# Nanobody mutations at the surface of a gamma-glutamylcyclotransferase

Target, gamma-glutamylcyclotransferase from Hyphomicrobiales: MTDMIAVFGYGSLVNQATLPPGTPSIPGTLSGFRRAWRIAGKTPIGHTCGLTAEPADGSAIRGTLILYPRSELADLDEREWRYDRHDLDLAAFSPDGDAAAAPTTRIVYRVKREHERWGDEDHPVIQSYVDCVLRGYFERWGVLGVRHFVETTAGWQVPIRRDRAEPRYRRAVRITAEEEDLFDRILAEAGARWID

Starting nanobody (VHH): EVQLVESGGGLVQPGGSLRLSCTTSTSNYKIRDMGWYRQAPGKQRELVASILEDGTANYADSMKGRFTISRDNARNTVFLEMNNLTTEDTAVYYCNALVWKTVLILKDYWGQGTQVTVSS

Predicted structure:
């Protein structure tokens, strides 16, 4: 039996298209956290802003637990070099349904102090990344899931760089015109703005 | 271990056609994307076309209408049909595969490249 842990996904990992087909995930709510656009930096696709989770009393975020072999954690930590791995209390995660089989070791990645920096005009959020994330929330929890994602994420003042014509995000997904309109409307209601 | 083997390059006259092929061998890793990039002398490597497991294709704007990408998932093989070739298409063409190394780690792998030369 492989010794398994659970990794809490709160962004693109919620979208099943970012995972191998058939990968099980456990949807639910993580108490005491919010998401934030606070990983501004240079990446292979340019100067961008990434998403992190951060402690926030009275807040809760939806996401998924993804089962992962403990023996492969060192490789995952290396890939997530801008993040620290944090253990989660068992009581912090509330599954949407019956999830009694979930591993008791549960972790979340949040940005390292030295990389924690709000995005700005020079480090925008990438539209193809946001589309991927919102499509994942839409598929899992519908329109209300998309609204909840937006409501529980800080940093919508950081501009969003348009890139649907030529997606920069490596895990970009195809979305419909109706989904584009829906996501853009919800983001606009939250004060998002777009740049080219 | 992941290995990519390209074939089908060579010398062709302007206006001609070539079909590139690339087979990816893995030890049970799942392949998300396969594709072709090219690099002409003195230029940066650029995307030509990519194709998802479900057959969804993406082409660089300059390649649309002349090149067709397809894949055979059973054999982990990707193809590039190149038509109406010009001297501007002369380059080394590289096969690419985007592979889940683990459930959460997605990694690019590259072939060694195959030369396409378009010349009278």
């Amino acid at each position: 039996m492989t010794d398994m842990i659970a990794v809490f996904g709160y962004g693109s990992l919620v979208n099943q298209a970012t995972l191998p087909p058939g990968t099980p995930s456990i949807p639910g709510t993580l108490s005491g956290f919010r998401r934030a656009w606070r990983i501004a930096g240079k990446t292979p696709i340019g100067h961008t802003c990434g998403l992190t989770a951060e402690p926030a009393d009275g807040s809760a975020i939806r996401g998924t637990l993804i089962l992962y072999p403990r023996s492969e954690l060192a490789d995952l930590d290396e890939r997530e070099w801008r993040y620290d791995r944090h253990d989660l209390d068992l009581a912090a995660f509330s599954p949407d349904g019956d999830a009694a089989a979930a591993p008791t070791t549960r972790i979340v990645y949040r940005v390292k102090r030295e990389h924690e920096r709000w995005g700005d005009e020079d480090h925008p959020v990438i539209q193809s990344y946001v589309d991927c994330v919102l499509r994942g929330y839409f598929e899992r929890w519908g329109v209300l899931g998309v609204r909840h994602f937006v409501e529980t994420t800080a940093g919508w003042q950081v501009p969003i760089r348009r890139d649907r014509a030529e997606p920069r995000y490596r895990r970009a997904v195809r979305i419909t015109a109706e989904e584009e309109d829906l996501f853009d409307r919800i983001l606009a209601e939250a004060g998002a703005r777009w740049i080219d | 271990e992941v290995q990519l083997v390209e074939s089908g390059g060579g010398l062709v006259q302007p206006g001609g056609s070539l079909r590139l092929s690339c087979t990816t061998s893995t030890s049970n890793y799942k392949i998300r994307d396969m594709g072709w990039y090219r690099q002409a002398p003195g230029k940066q490597r650029e995307l030509v076309a990519s194709i998802l497991e479900d057959g969804t294709a993406n082409y660089a704007d300059s390649m649309k209408g002349r090149f067709t990408i397809s894949r055979d998932n059973a054999r982990n093989t990707v193809f590039l049909e190149m038509n109406n070739l010009t001297t501007e298409d002369t380059a080394v063409y590289y096969c690419n595969a985007l592979v889940w190394k683990t459930v959460l780690i997605l990694k690019d792998y590259w072939g060694q490249g195959t030369q396409v030369t378009v010349s009278s």

The site combines a hydrophobic patch on the target (Val7, Leu13, Ile66, Tyr68, Leu76), a proline-rich stretch (Thr18 to Pro21) and a basic loop (Arg170, Arg171, Arg174). The binder's CDR3 reaches all three. Its Leu104 sits on the patch, Trp100 lies along the proline-rich stretch, and Asp108 joins Asp33 of CDR1 in forming salt bridges with target Arg170.

All structures and binding effects here are computed, and no nanobody was made or assayed. Residues are numbered sequentially along each chain, not by an antibody scheme. Mutations are in the binder, and each variant is compared with the reference, the best design up to that point.

## 1. W100Q

W100Q in CDR3 greatly reduces predicted binding. Trp100 packs along target Thr18, Leu19, Pro20 and Pro21 and hydrogen-bonds to the Thr18 backbone, whereas the variant has no reliable pose. Glutamine can donate a hydrogen bond but probably cannot replace the broad indole face against the prolines.

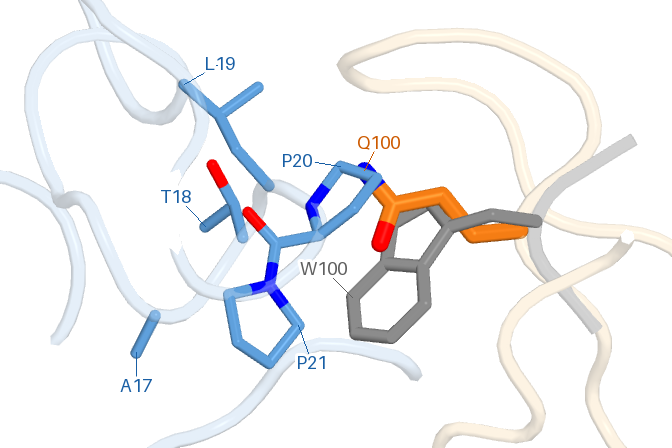
W100Q overlaid on the reference pose near target Thr18 to Pro21, with the old side chain gray, the new one orange and target residues blue. Only one of the repeated predictions is pictured each time, with dashes for its possible hydrogen bonds; some don't hold up in repeat predictions, and the text doesn't count them.

## 2. L98F

With L98F in CDR3, predicted binding improves. Both side chains pack against target Arg170, but an aromatic ring may suit the flat, charged end of arginine better. Although binder Arg32 loses its packing on target Arg171, this variant becomes the reference.

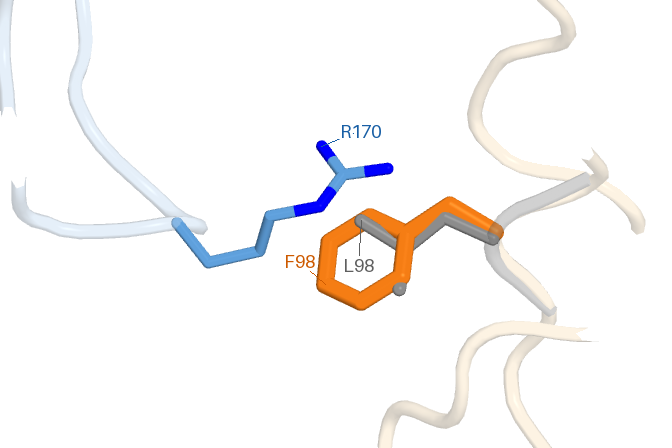
L98F beside target Arg170.

## 3. N58R

N58R in CDR2 improves predicted binding and is carried forward. Asn58 has no consistent target contact, while the longer arginine reaches target Pro167. The benefit seems to come from added packing, since no salt bridge appears.

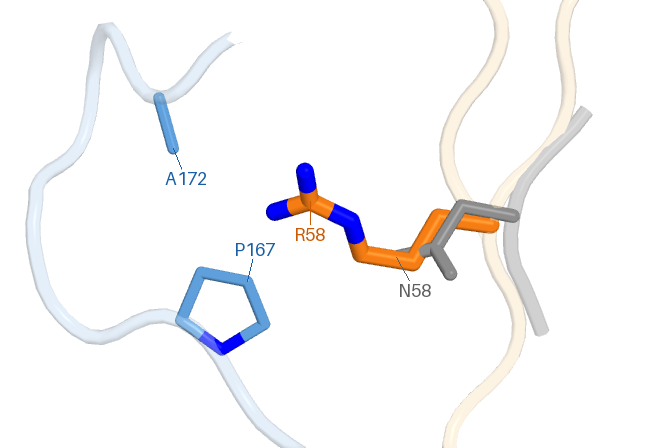
N58R with target Pro167 and Ala172.

## 4. F98Y

F98Y leaves predicted binding essentially unchanged. Tyrosine packs on target Arg170 and Arg171, as Phe98 does in the current reference. The ring appears to be what matters, and Phe98 stays.

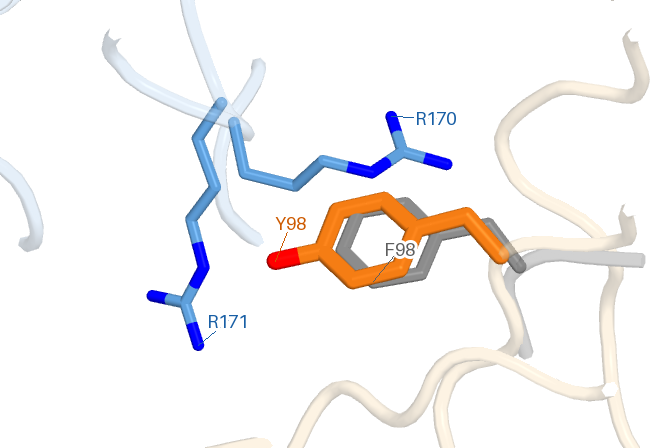
F98Y next to target Arg170 and Arg171.

## 5. K30F, V103Y and L106K

Together, K30F, V103Y and L106K sharply reduce predicted binding. In the reference, Lys30 of CDR1 hydrogen-bonds to the target's Pro21 backbone, and Val103 and Leu106 of CDR3 pack on target Tyr68 and Arg171, respectively. The variant cannot be placed with confidence. Extra bulk at 103 or a positive charge beside Arg171 could be responsible, but the effects cannot be separated.

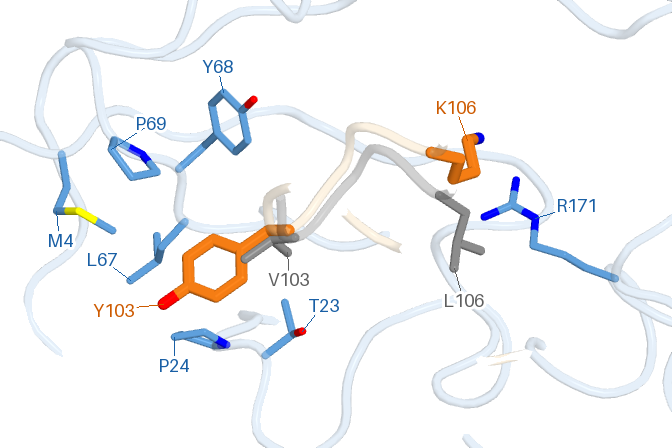
V103Y and L106K with target residues including Tyr68, Pro69 and Arg171.

## 6. R32K, F98Y and L106M

Predicted binding is about the same with R32K, F98Y and L106M, so the reference stands. Arg32 of CDR1 hydrogen-bonds to the target's Ala172 backbone but lies near the like-charged Arg170; lysine does neither and only grazes target Ala17. Tyr98 retains the ring contacts. Met106 still packs on target Arg171 and adds a backbone hydrogen bond to target Arg79. Gains and losses may cancel.

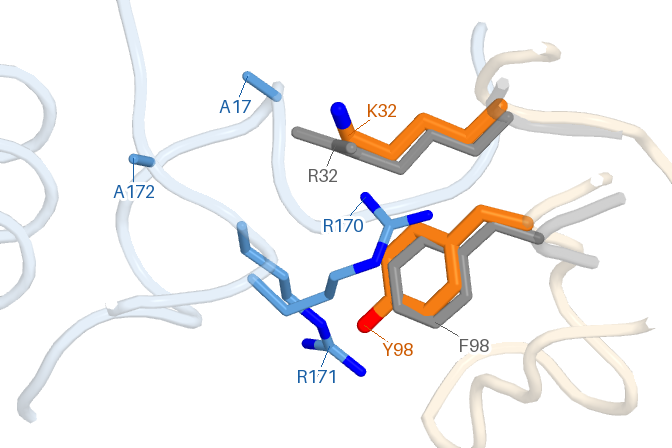
R32K and F98Y with target Ala17, Arg170, Arg171 and Ala172.

## 7. K30P, E53N and V103P

Combining K30P, E53N and V103P improves predicted binding, and all three enter the reference. Pro103 extends valine's contact with target Tyr68 to include Pro20 and Pro69, and may also stiffen CDR3. Pro30 gives up lysine's hydrogen bond and brushes target Pro20, while position 53 in CDR2 remains in marginal contact with target Pro21. The wider packing at 103 is a plausible explanation, though it is not tested alone.

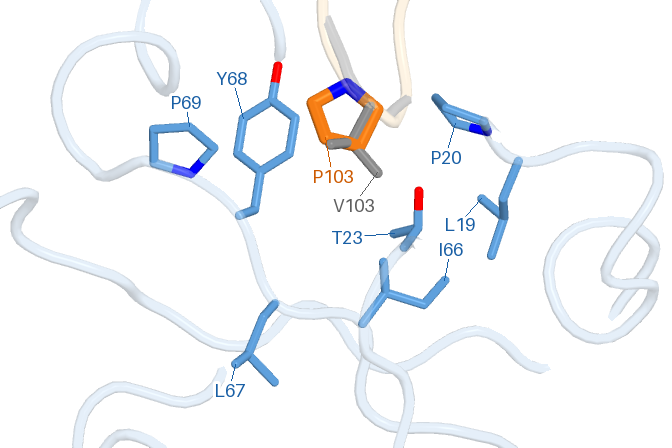
V103P among target residues including Pro20, Tyr68 and Pro69.

## 8. P103D

A large reduction in predicted binding follows P103D. Proline fits against the rings of target Pro20, Tyr68 and Pro69, but aspartate yields no dependable pose. This largely nonpolar surface, which also accepts valine, probably cannot compensate a carboxylate for its lost water.

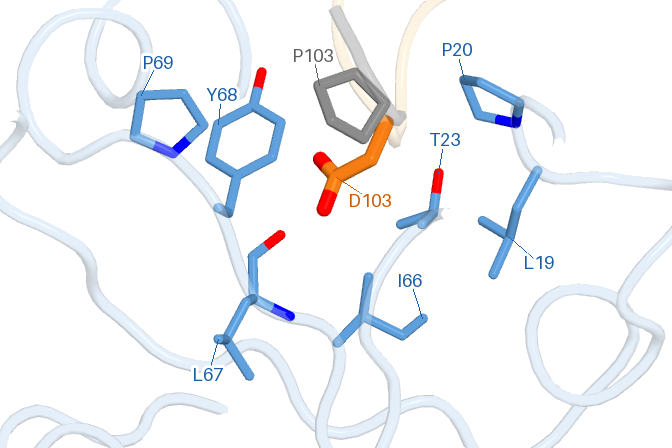
P103D overlaid on the reference pose near target Pro20, Tyr68 and Pro69.

## 9. F98E

F98E reduces predicted binding. Glutamate replaces ring packing with a salt bridge to target Arg170, but binder Asp33 loses its salt bridge and Asn96 its hydrogen bond to that same arginine. A backbone hydrogen bond from binder Ala57 to target Arg174 also disappears. The new acid apparently competes for a residue that already has enough polar partners.

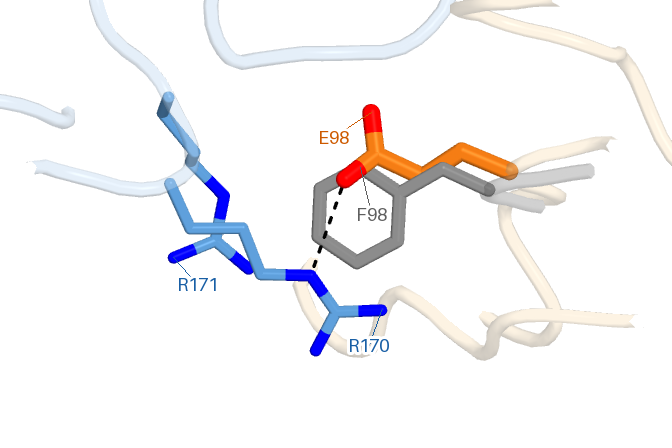
F98E facing target Arg170 and Arg171.

## 10. L104V

Predicted binding is reduced by L104V in CDR3. Leucine contacts target Val7, Leu13, Ile66, Tyr68 and Leu76. The shorter valine misses Val7 and Ile66 and lacks the backbone hydrogen bond to target Arg171, while binder Pro103 loses its packing on target Pro20. The patch seems to need reach as well as hydrophobicity.

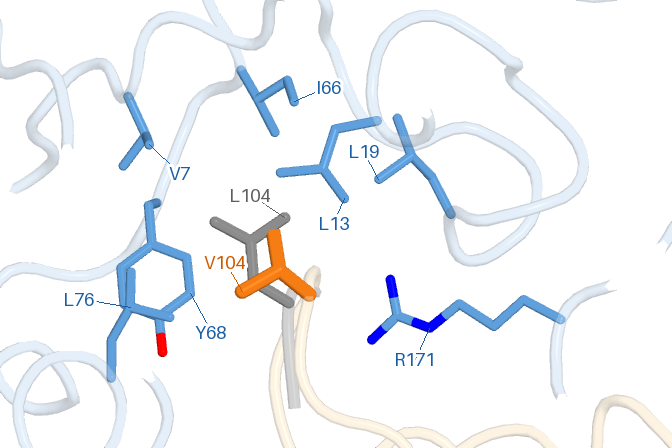
L104V with target residues including Val7, Leu13, Ile66, Tyr68 and Leu76.

## 11. R32F, T56S and A57T

R32F, T56S and A57T jointly improve predicted binding and form the new reference. Phe32 keeps the packing on target Arg171 and removes a positive charge near Arg170, at the cost of hydrogen bonds to the Arg171 and Ala172 backbone. In CDR2, Ser56 loses threonine's packing on target Arg174, while Thr57 preserves the backbone hydrogen bond to it.

Elsewhere, binder Pro30 settles against target Pro20, and Leu104 loses its backbone hydrogen bond. Relief of charge repulsion may contribute, but no single mutation can be credited.

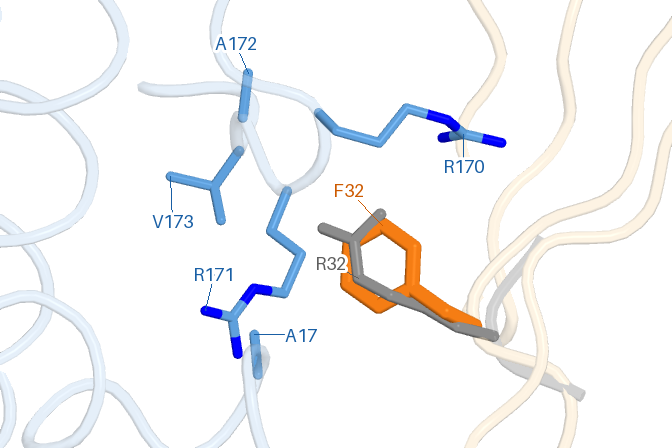
R32F with target residues including Arg170, Arg171 and Ala172.

## 12. M34R

M34R in CDR1 leaves predicted binding effectively unchanged and is not retained. Neither side chain makes a persistent contact with the target.

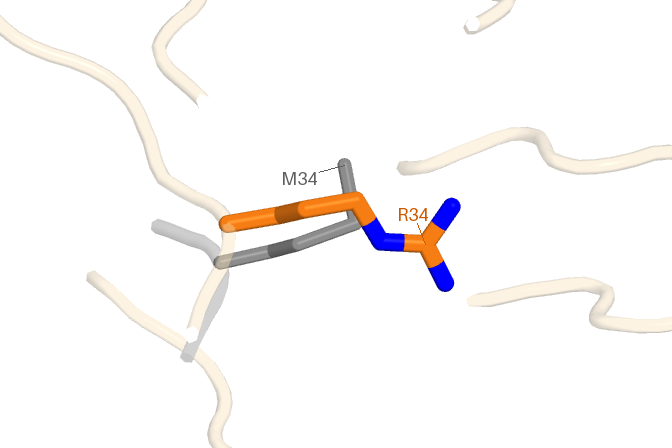
M34R, with no target residue close enough to draw.

## 13. Y29L

Y29L in CDR1 strongly reduces predicted binding. Tyr29 has no stable target contact, yet the variant's pose is uncertain. The contacts do not explain this; the tyrosine may support the loop's shape.

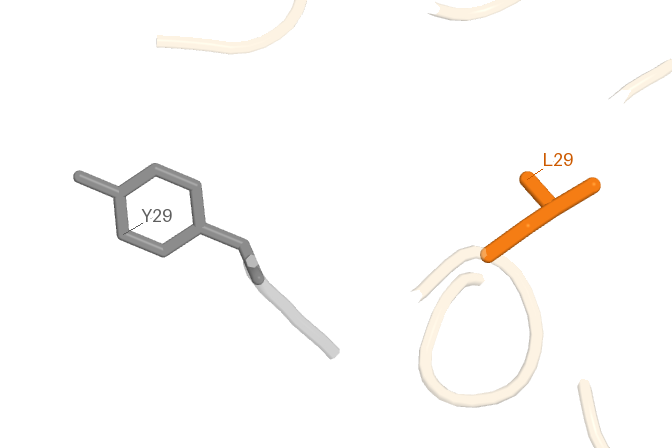
Y29L overlaid on the reference pose, with no target residue close enough to draw.

## 14. K101V

With K101V in CDR3, predicted binding is greatly reduced. Neither residue steadily contacts the target, and binder Pro103's lost packing on target Pro20 seems too little to explain the effect. The β-branched valine might alter the loop's conformation.

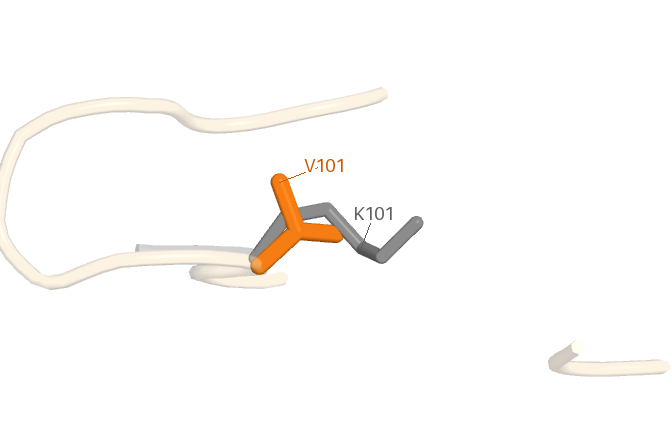
K101V, with no target residue close enough to draw.

## 15. F32K, S56I and L104G

The combination of F32K, S56I and L104G reduces predicted binding by a wide margin, leaving no well-defined pose. It removes the ring on target Arg171, enlarges a residue with no regular target contact and deletes the side chain covering the hydrophobic patch. Since even valine is unfavorable at 104, glycine is a likely contributor, although the other mutations may also matter.

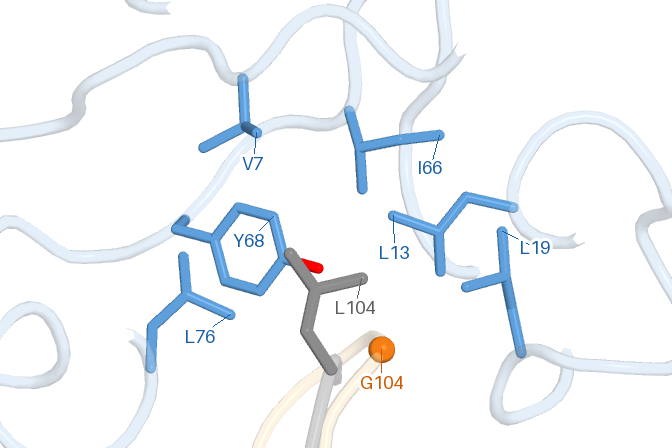
L104G with target Val7, Leu13, Leu19, Ile66, Tyr68 and Leu76.

## 16. P30K

Reverting position 30 with P30K greatly reduces predicted binding. Pro30 packs on target Pro20, whereas the lysine variant has no convincing pose. Lysine is accommodated in earlier references, so the preference for proline probably depends on the mutations acquired since.

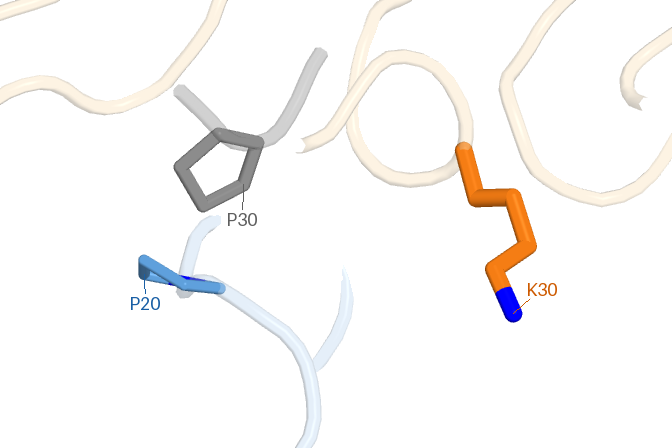
P30K overlaid on the reference pose beside target Pro20.

## Final design

Variant 11 is the best overall, with a confidently modelled interface and predicted binding greatly improved over the start. It carries K30P, R32F, E53N, T56S, A57T, N58R, L98F and V103P.

Final sequence: EVQLVESGGGLVQPGGSLRLSCTTSTSNYPIFDMGWYRQAPGKQRELVASILNDGSTRYADSMKGRFTISRDNARNTVFLEMNNLTTEDTAVYYCNAFVWKTPLILKDYWGQGTQVTVSS

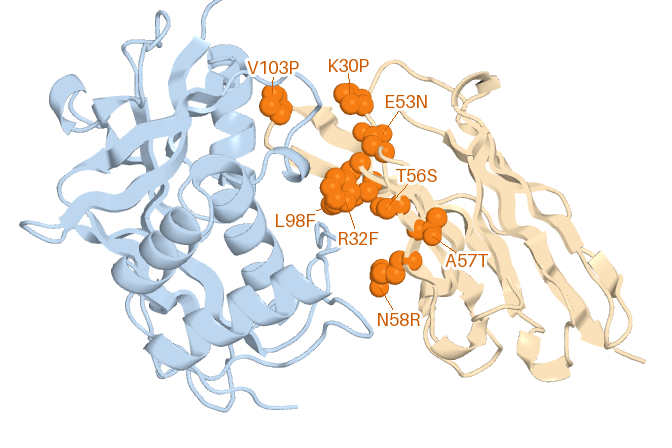
The final complex, with the target pale blue, the binder pale orange and side chains that differ from the start as orange spheres.

## What the predictions favor

On the target's nonpolar surfaces, the predictions favor leucine at binder position 104 for the hydrophobic patch, tryptophan at 100 along Thr18 to Pro21, and prolines at 30 and 103 against Pro20. Binder Thr102 hydrogen-bonds to target Tyr68, and Ile105 packs on target Asp75, Leu76 and Arg79, though neither is varied.

At the target's basic loop, they favor an aromatic ring at binder position 98, arginine at 58 to reach Pro167, and possibly phenylalanine at 32. These accompany binder Leu106 on target Arg171, the Thr57 backbone bond to Arg174, and the polar network of Asp33, Asn96 and Asp108 around Arg170.

The changes to avoid are acids at 98 or 103, smaller side chains at 100 or 104, and a return to lysine at 30 in the final design. Binder Tyr29 and Lys101 are also best kept, even though neither makes a steady contact with the target.